Engineer: A phenylalanine in a loop stands out at this site, among helices and strands that mix greasy and charged side chains. The target is a PAS domain-containing protein from Halomonas sp., and the binder is a 65-residue minibinder.

Target: MSIGPVELAHFWDLSPTGHAVVDEHGILLAANRTLANWMEEPPAALIGSPASELFTPTSRVLYLGLLAYRLAVGSRAEEIHLELAIPGGIPMPVLCSGRRIRYQGAHLVLLTLQEFSRKHAFEKEILEARQASEQHLKQREAR

Starting binder: MLTEEEIREKMFELFERIEEKHIFKMYRRFSNPEEVRKVEEQIEKDIEELAKLFEELFKVKKKKR

Folding the sequences together gives this model.
Amino acid sequence: MSIGPVELAHFWDLSPTGHAVVDEHGILLAANRTLANWMEEPPAALIGSPASELFTPTSRVLYLGLLAYRLAVGSRAEEIHLELAIPGGIPMPVLCSGRRIRYQGAHLVLLTLQEFSRKHAFEKEILEARQASEQHLKQREAR
Amino acid sequence: MLTEEEIREKMFELFERIEEKHIFKMYRRFSNPEEVRKVEEQIEKDIEELAKLFEELFKVKKKKR
């Protein structure tokens, strides 16, 4: 089986991971469909805006400071915990990784955003339910 | 008097502390709102400290012209 450039662009768009390309001024040049769907916007609506605006206020600090620092030092940043600012919804936790590349005489940043919340939120809910049950049992035993 | 390197080291440590607190609150957002609020207040204080370190870094770099 041979996969060509058209198919690869389509697969990028359907990746379970959010993908973005950011210019050296921090402006989104591209976003795949997965990321756009999370933000409840078409990809074209995200392009031209600062990438930092994808995130909640605290996450903007981490994006602009920590991610930028790691990219400047080593050209890579891996699994930084950020939250996407979801319109009208609960912020979505993601693991953000980035790589600085050179392209046509400029530096770009390739971002990946991996959905973090479903597995960890489920595990946390189960743990908290167990802890609450254990506390209620201890209170009944003490009575 | 802090050197540029010392200021950058302090900023890096502070970013890591902010990230740790951010992770903590992400896992507890719905189960313990009071604890999350306290952590958010600590993050705000850390961000204020970070802003002061950034100002110090800028001053040190300006003097080294």
């Amino acid at each position: 089986m041979s996969i060509g450039p058209v198919e690869l662009a389509h697969f990028w768009d359907l990746s379970p991971t959010g993908h973005a390309v950011v210019d050296e001024h921090g402006i989104l040049l591209a976003a795949n469909r997965t990321l756009a769907n999370w933000m409840e916007e078409p990809p074209a609506a995200l392009i031209g805006s600062p990438a930092s605006e994808l995130f909640t206020p605290t996450s903007r600090v981490l994006y602009l400071g920590l991610l930028a620092y790691r990219l400047a030092v080593g050209s890579r940043a891996e699994e930084i915990h950020l939250e996407l600012a979801i319109p009208g919804g609960i912020p979505m936790p993601v693991l953000c990784s980035g790589r600085r590349i050179r392209y046509q005489g400029a530096h770009l940043v390739l971002l990946t955003l991996q959905e973090f919340s479903r597995k960890h939120a489920f595990e946390k809910e189960i743990l908290e339910a167990r802890q609450a049950s254990e506390q209620h049992l201890k209170q009944r035993e003490a009575r | 008097m802090l050197t540029e390197e010392e200021i950058r080291e302090k900023m890096f440590e502070l970013f890591e502390r902010i990230e740790e607190k951010h992770i903590f609150k992400m896992y507890r957002r719905f189960s313990n709102p009071e604890e999350v609020r306290k952590v958010e207040e600590q993050i705000e204080k850390d961000i204020e400290e970070l802003a002061k370190l950034f100002e110090e870094l800028f001053k040190v770099k300006k003097k080294k012209r």

Analyst: Structures and outcomes here are all computed, with each effect reflecting a model's assessment of the interface rather than a measurement. Each mutant is compared with its parent, the best design so far.

Engineer: The starting binder has no reliable pose, so its contacts are unknown. Characterise the predicted outcome of Glu19Asp with Tyr27Lys, both in its first helix.

Analyst: Essentially unchanged binding is predicted. The mutant also lacks a reliable pose, so it reveals little about either position. The parent stays.

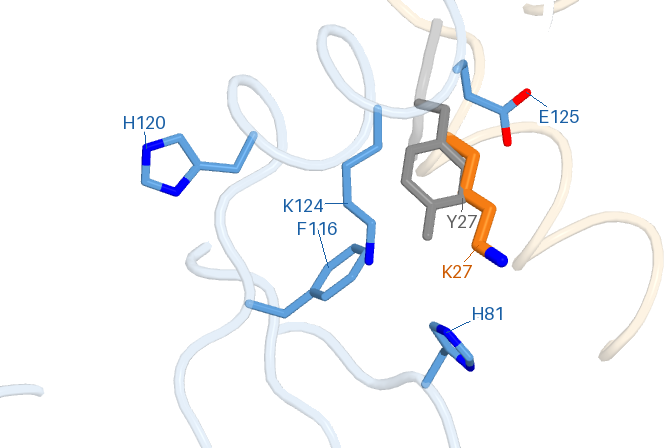
Tyr27Lys near target His81 and Phe116, with the old side chain gray, the new one orange and target residues blue. Throughout, dashed lines are the polar contacts of just the one model drawn; the text counts only contacts that most of the models share.

Engineer: Met26, in the same helix, has no dependable contacts either. Is the binder expected to be worse after Met26Ile?

Analyst: No, it is predicted to bind better. A credible pose appears, with Ile26 against the target's Glu83 and Phe116. A compact, branched hydrocarbon probably fits there better than flexible methionine. This becomes the parent.

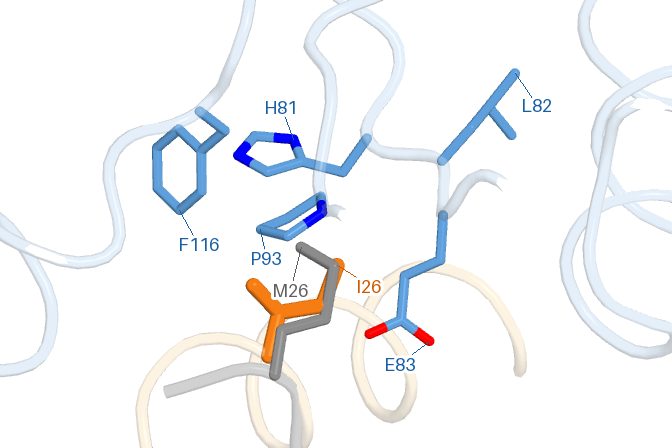
Met26Ile with target Glu83, Pro93 and Phe116.

Engineer: Binder Arg29 forms a salt bridge with target Glu83, while Ser31 grazes Glu125 and Glu128. True or false: Arg29Lys with Ser31Asp strengthens predicted binding.

Analyst: False; modelled binding gets weaker, and both are dropped. Neither new residue holds a steady contact. Lysine keeps the charge but may lack the reach and broad hydrogen-bonding group of arginine, though this pair cannot isolate the cause.

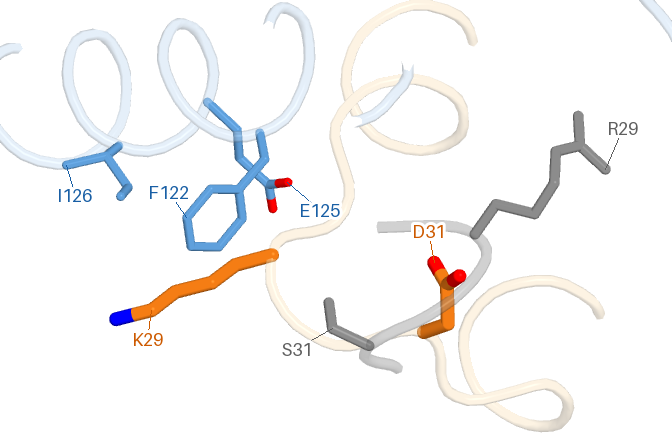
Arg29Lys and Ser31Asp near target Phe122, Glu125 and Ile126, with the old binder laid onto the new pose.

Engineer: Binder His22 rests against target Thr58, Leu62 and Glu83 and hydrogen-bonds to Ser59. Quick question: does His22Ser improve predicted binding?

Analyst: No, it is predicted to bind worse. Ser22 only brushes Thr58, and new contacts from binder Phe15 to Leu66 and Phe30 to Arg118 do not compensate. Serine seems too short to fill the space and reach Ser59. His22 stays.

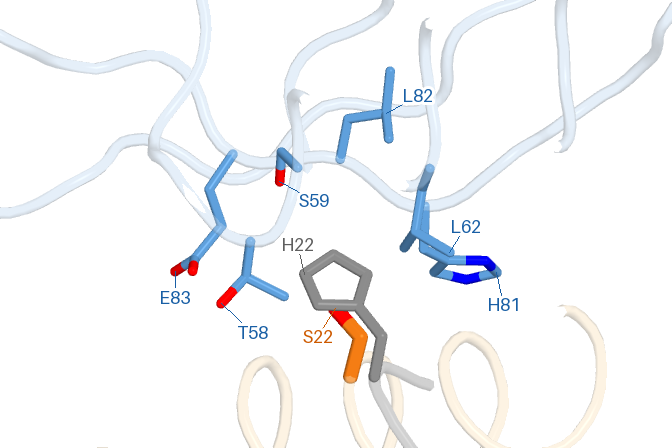
His22Ser with target Thr58, Ser59, Leu62 and Glu83.

Engineer: Binder Ile26 lies on target Glu83 and Phe116, and Arg28 pairs with Glu128. For Ile26Tyr with Arg28Met, is predicted binding stronger or weaker?

Analyst: Much weaker in the model, which no longer finds a reliable pose. Tyrosine may be too bulky for the spot isoleucine occupies, but removing the arginine could also contribute. Neither is kept.

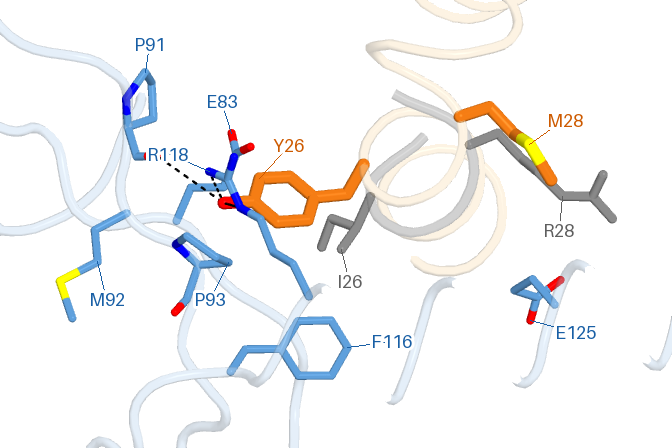
Ile26Tyr and Arg28Met near target Glu83, Phe116 and Glu125.

Engineer: Binder Phe15, also in the first helix, covers target Val61 and Gly65, and Arg28 still pairs with Glu128. Characterise the outcome of Phe15Tyr with Arg28Asn.

Analyst: Improved binding is predicted, and both carry forward. Tyr15 covers the same residues, where glycine's lack of a side chain leaves room for a ring. Asn28 has no steady contact, so the Glu128 salt bridge appears dispensable. The contacts do not explain the gain or show which substitution supplies it.

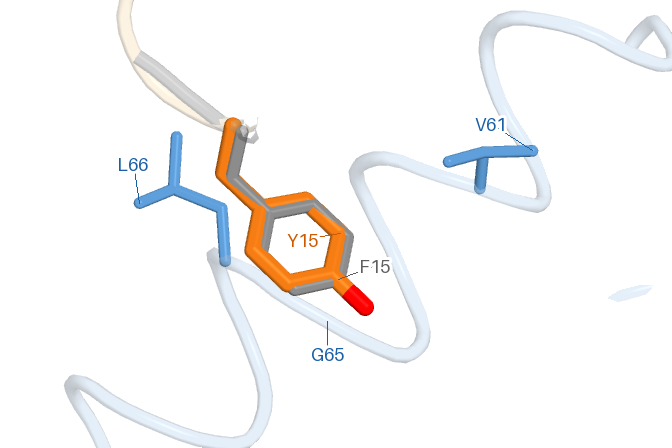
Phe15Tyr with target Val61, Gly65 and Leu66.

Engineer: Binder Tyr27 leans on target Phe116 and Ala121. Is the binder expected to be worse after Tyr27Leu?

Analyst: Yes, it is predicted to bind worse. Leu27 touches only Phe116. Binder Tyr15 gains Leu66, but Glu19 loses its salt bridge to Arg70. A broad aromatic face probably serves this patch better than leucine, so Tyr27 stays.

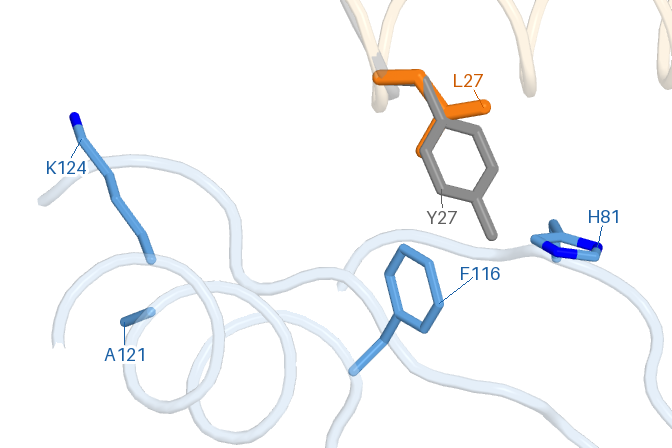
Tyr27Leu with target His81, Phe116 and Ala121.

Engineer: Binder Phe30 sits against Ile90 in a target loop. True or false: Phe30Tyr strengthens predicted binding.

Analyst: False; computed binding is essentially unchanged. Tyr30 meets Phe122 instead, apparently trading one hydrophobic partner for another. The parent stays.

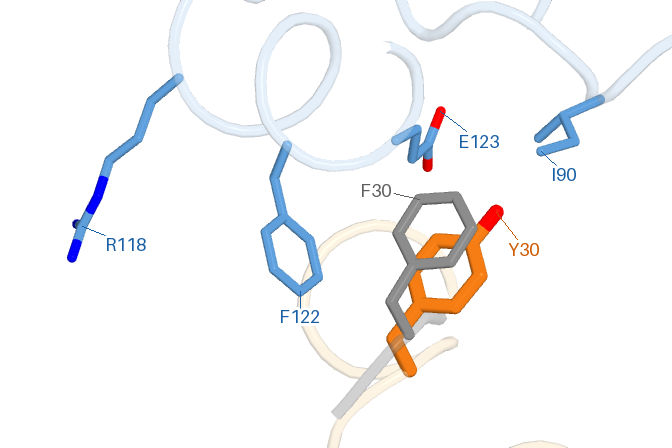
Phe30Tyr with target Ile90 and Phe122.

Engineer: Binder Glu19 lies across target Leu62 and Leu66 and forms a salt bridge with Arg70. Does Glu19Ala make it bind better in the model?

Analyst: Yes, predicted binding goes up. Ala19 touches Leu62, and binder Glu16 takes over the pairing with Arg70. Alanine favors a helix and probably spares the cost of holding a charge against leucines. This is the new parent.

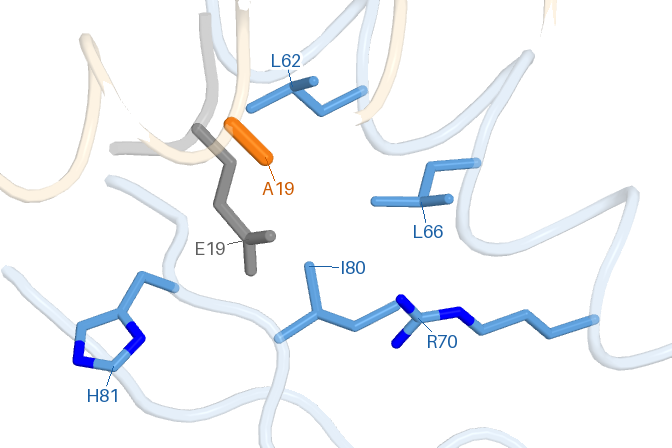
Glu19Ala with target Leu62, Leu66 and Arg70.

Engineer: Binder Phe30 touches target Ile90, and Ser31 has no steady partner. Pick the word for predicted binding after Phe30Tyr with Ser31Asp: stronger or weaker?

Analyst: Neither; the model rates it about equal, so the parent stands. Tyr30 moves to His120, Glu123 and Leu127. Asp31 pairs with Lys119 but also sits near the like-charged Glu123, and those effects may cancel. Since Asp31 is tolerated here, Arg29Lys looks the likelier cause of the earlier loss.

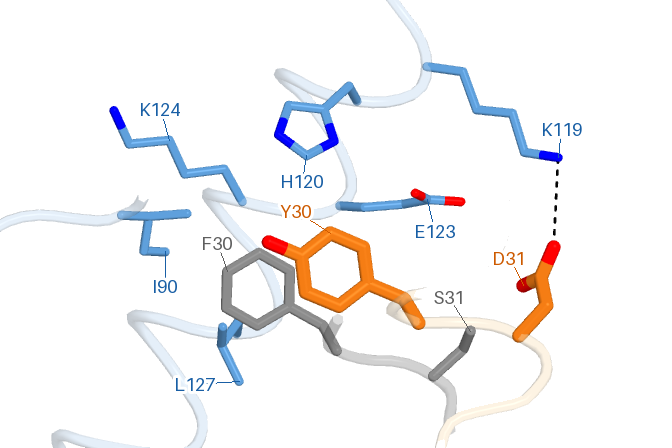
Phe30Tyr and Ser31Asp with target Lys119, His120, Glu123 and Leu127.

Engineer: In this parent, Tyr27 contacts target His81 and Phe116. Characterise the outcome of Tyr27Trp.

Analyst: Binding is predicted to stay about the same. Trp27 keeps Phe116 but not His81. Given the leucine result, an aromatic ring seems useful here, while a larger one adds nothing evident. Tyr27 is retained.

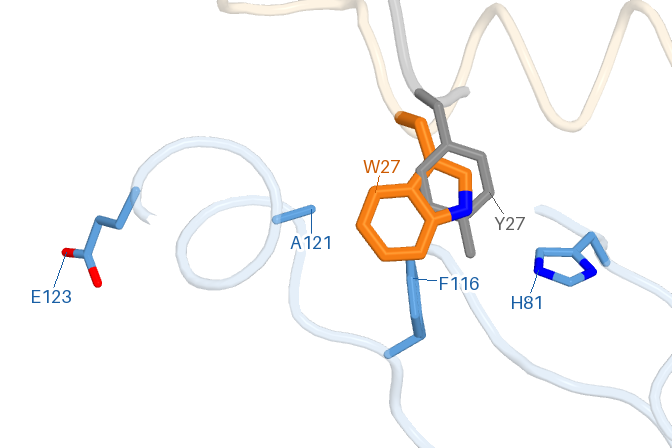
Tyr27Trp with target His81 and Phe116.

Engineer: Binder Ile18 presses on target Leu62, and Arg29 pairs with Glu83. Is the binder expected to be worse after Ile18Ala with Arg29Lys?

Analyst: Yes, it is predicted to bind far worse. Ala18 hardly reaches Leu62, and Lys29 has no steady partner. Binder Glu16 gains Leu66, but Ala19 loses Leu62, Ile26 loses Pro93 and Tyr27 loses His81. Weakening hydrophobic and charged anchors together plausibly loosens the whole helix. Both are discarded.

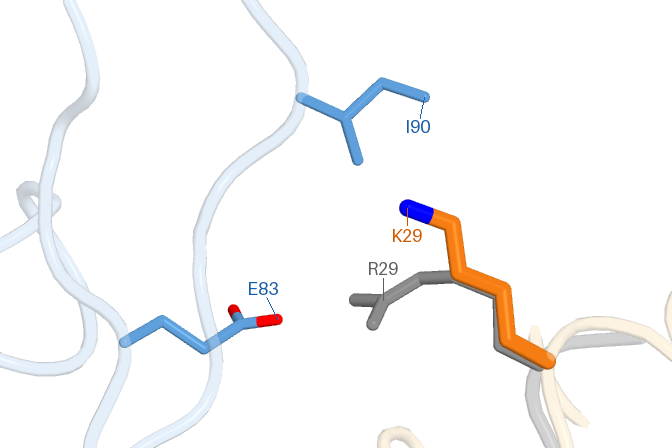
Arg29Lys with target Glu83 and Ile90.

Engineer: Binder Glu16 pairs with target Arg70, and Phe30 rests on Ile90. True or false: Glu16Trp with Phe30Ile strengthens predicted binding.

Analyst: False; modelled binding gets much weaker, and the parent stays. The pose shifts, leaving Trp16 without a steady contact, Ile30 against Arg118, and binder Arg29 near that same positive residue. The lost salt bridge, the lost ring or the new repulsion could each contribute.

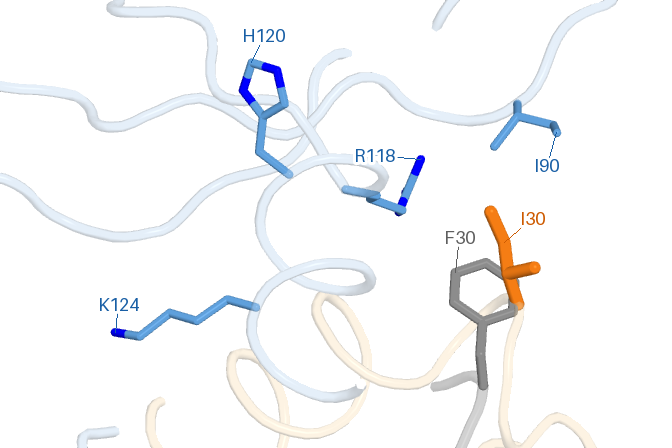
Phe30Ile with target Ile90 and Arg118.

Engineer: Back to binder Ile18, on target Leu62. Does Ile18Gln alone improve predicted binding?

Analyst: No, it is predicted to bind far worse. Gln18 merely skims Val61 and Leu62, while binder Tyr15 loses Val61, Ala19 loses Leu62 and Tyr27 loses His81. A polar amide seems a poor match for this greasy patch. Ile18 stays, and the alanine mutant is consistent with a need for hydrophobic bulk here.

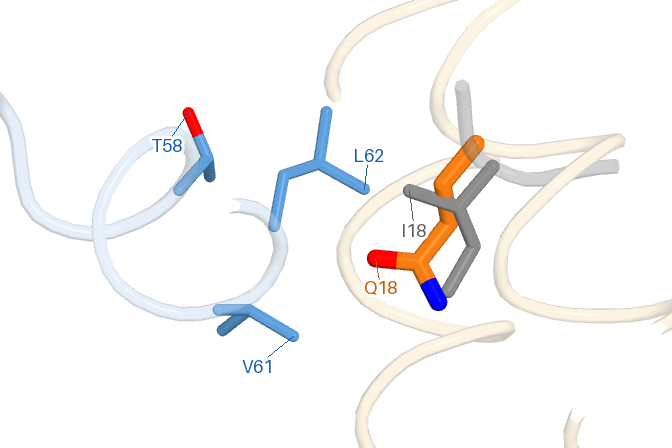
Ile18Gln with target Thr58, Val61 and Leu62.

Engineer: Binder Ala19 touches target Leu62, and His22 sits among Thr58, Leu62 and Glu83, hydrogen-bonded to Ser59. Stronger or weaker predicted binding for Ala19Tyr with His22Tyr?

Analyst: Much weaker in the model, despite added contacts. Tyr19 reaches Leu62, Leu66, Ile80 and His81, hydrogen-bonding to the His81 backbone. Tyr22 keeps the histidine's partners and adds His81, Leu82 and hydrogen bonds to Glu83. Yet binder Ile26 loses Pro93 and Phe30 loses Ile90. The bulky rings may lever the far end of the helix away. Neither is kept.

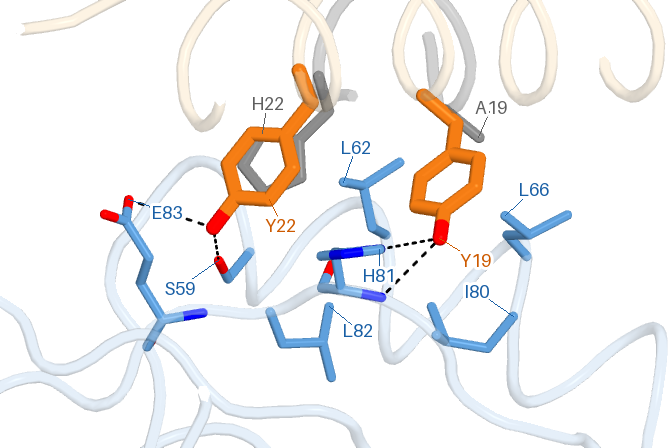
Ala19Tyr and His22Tyr with target Ser59, Leu62, His81 and Glu83.

Engineer: Binder Ile26 nestles against target Glu83, Pro93 and Phe116, while Leu50, in the second helix, just brushes Val61. Characterise the outcome of Ile26Arg with Leu50Ile.

Analyst: Severely impaired binding is predicted, with no reliable pose, so both are dropped. Arginine is the likelier cause, being long and charged in a largely nonpolar spot, even with Glu83 nearby. Leu50Ile is not tested alone, however.

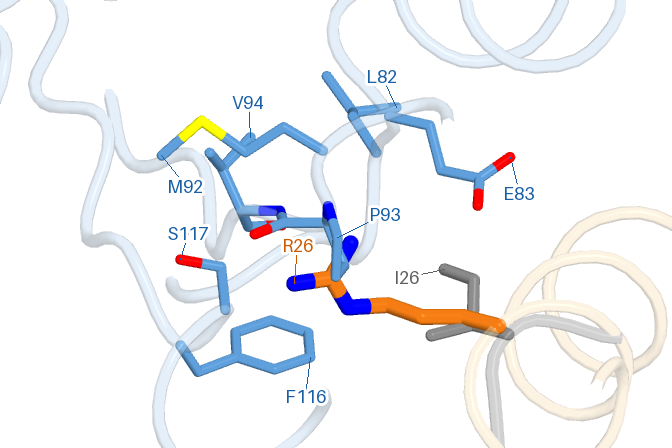
Ile26Arg near target Glu83, Pro93 and Phe116, with the mutant laid onto the earlier design's pose.

Engineer: Binder Phe12, in the first helix, lies against target Tyr69, and Phe54, in the second, has no steady target contact. Is the binder expected to be worse after Phe12Leu with Phe54Gln?

Analyst: No, it is predicted to bind better, and both join the parent. Leu12 still meets Tyr69, so that contact apparently needs no ring, and Gln54 has no steady partner. The contacts leave the gain unexplained, and neither substitution can take sole credit.

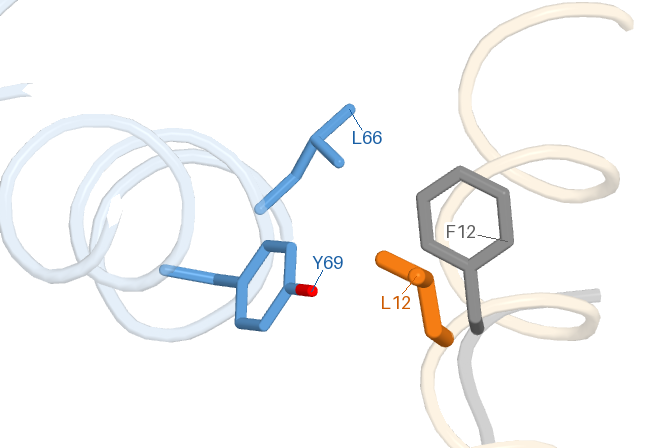
Phe12Leu with target Leu66 and Tyr69.

Engineer: Binder Ile23 touches target His81, and Phe30 now contacts Ile90 and Glu123. True or false: Ile23Thr with Phe30Tyr strengthens predicted binding.

Analyst: False; computed binding is essentially unchanged. Thr23 keeps His81, Tyr30 turns to His120 and Lys124, and binder Lys25 gains a salt bridge with Glu83. Threonine's similar branched shape may be enough beside a polar histidine. The parent stands.

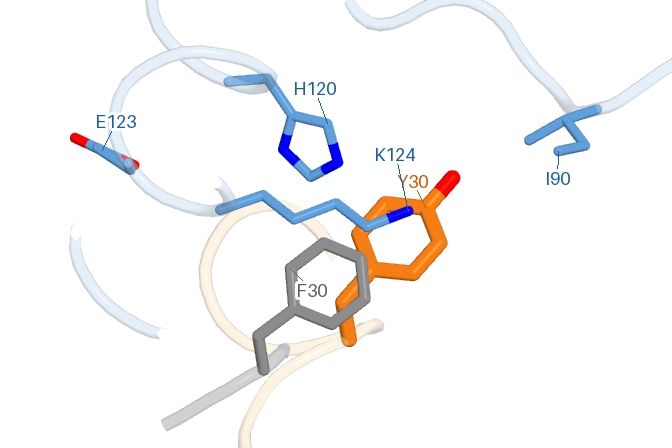
Phe30Tyr with target Ile90, His120 and Lys124.

Engineer: With Phe30 on target Ile90 and Glu123, does Phe30Tyr alone improve predicted binding in this parent?

Analyst: No, predicted binding stays about the same, and Phe30 remains. Tyr30 keeps those partners and adds His120, Lys124 and Leu127. Its contacts vary from mutant to mutant without benefit, which suggests a forgiving edge of the interface.

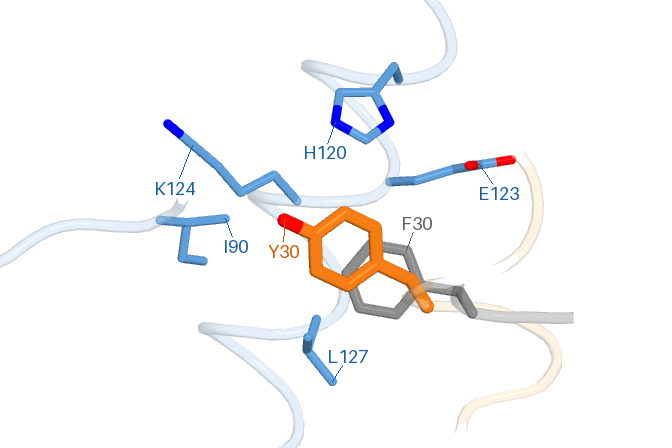
Phe30Tyr with target Ile90, His120, Glu123, Lys124 and Leu127.

Engineer: Which design comes out best overall?

Analyst: The one carrying Phe12Leu, Phe15Tyr, Glu19Ala, Met26Ile, Arg28Asn and Phe54Gln. It is predicted to bind far better than the start, with a confidently modelled interface.

Final binder: MLTEEEIREKMLELYERIAEKHIFKIYNRFSNPEEVRKVEEQIEKDIEELAKLQEELFKVKKKKR

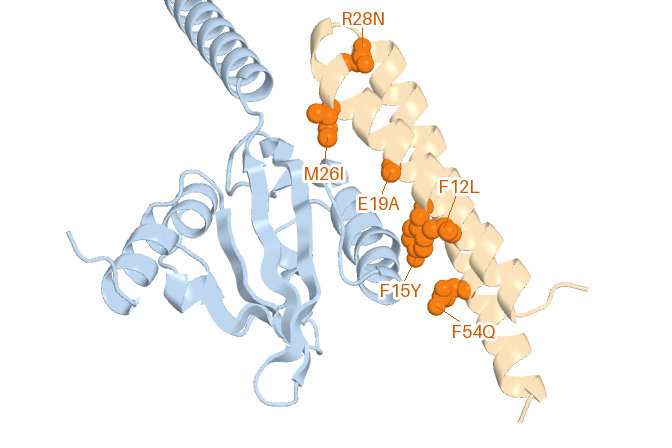
The whole final complex, with the target pale blue, the binder pale orange and side chains that differ from the start as orange spheres.

Engineer: So what does this target want from a binder?

Analyst: The predictions favor one helix carrying most of the interface, supported by binder Ile43 and Ile47 from the second helix on target Thr58 and Val61. Against the target's helical patch, they favor Leu12 on Tyr69, an aromatic residue at 15 over Val61, Gly65 and Leu66, and hydrophobic Ile18 beside small Ala19 on Leu62. His22 supplies both packing and a hydrogen bond to Ser59.

Further along, they favor compact Ile26 against Glu83, Pro93 and Phe116, an aromatic residue at 27 on Phe116, and probably arginine at 29 for Glu83. Position 23 appears to accept isoleucine or threonine, and position 30 phenylalanine or tyrosine.

The predictions argue against glutamine at 18, serine at 22 and leucine at 27. Less certainly, because the substitutions come in pairs, they disfavor alanine at 18, bulky or charged residues at 26, lysine at 29, tyrosines at both 19 and 22, and giving up Glu16 and Phe30 together. Extra contacts are no sure gain in these models, especially when they displace packing elsewhere along the helix.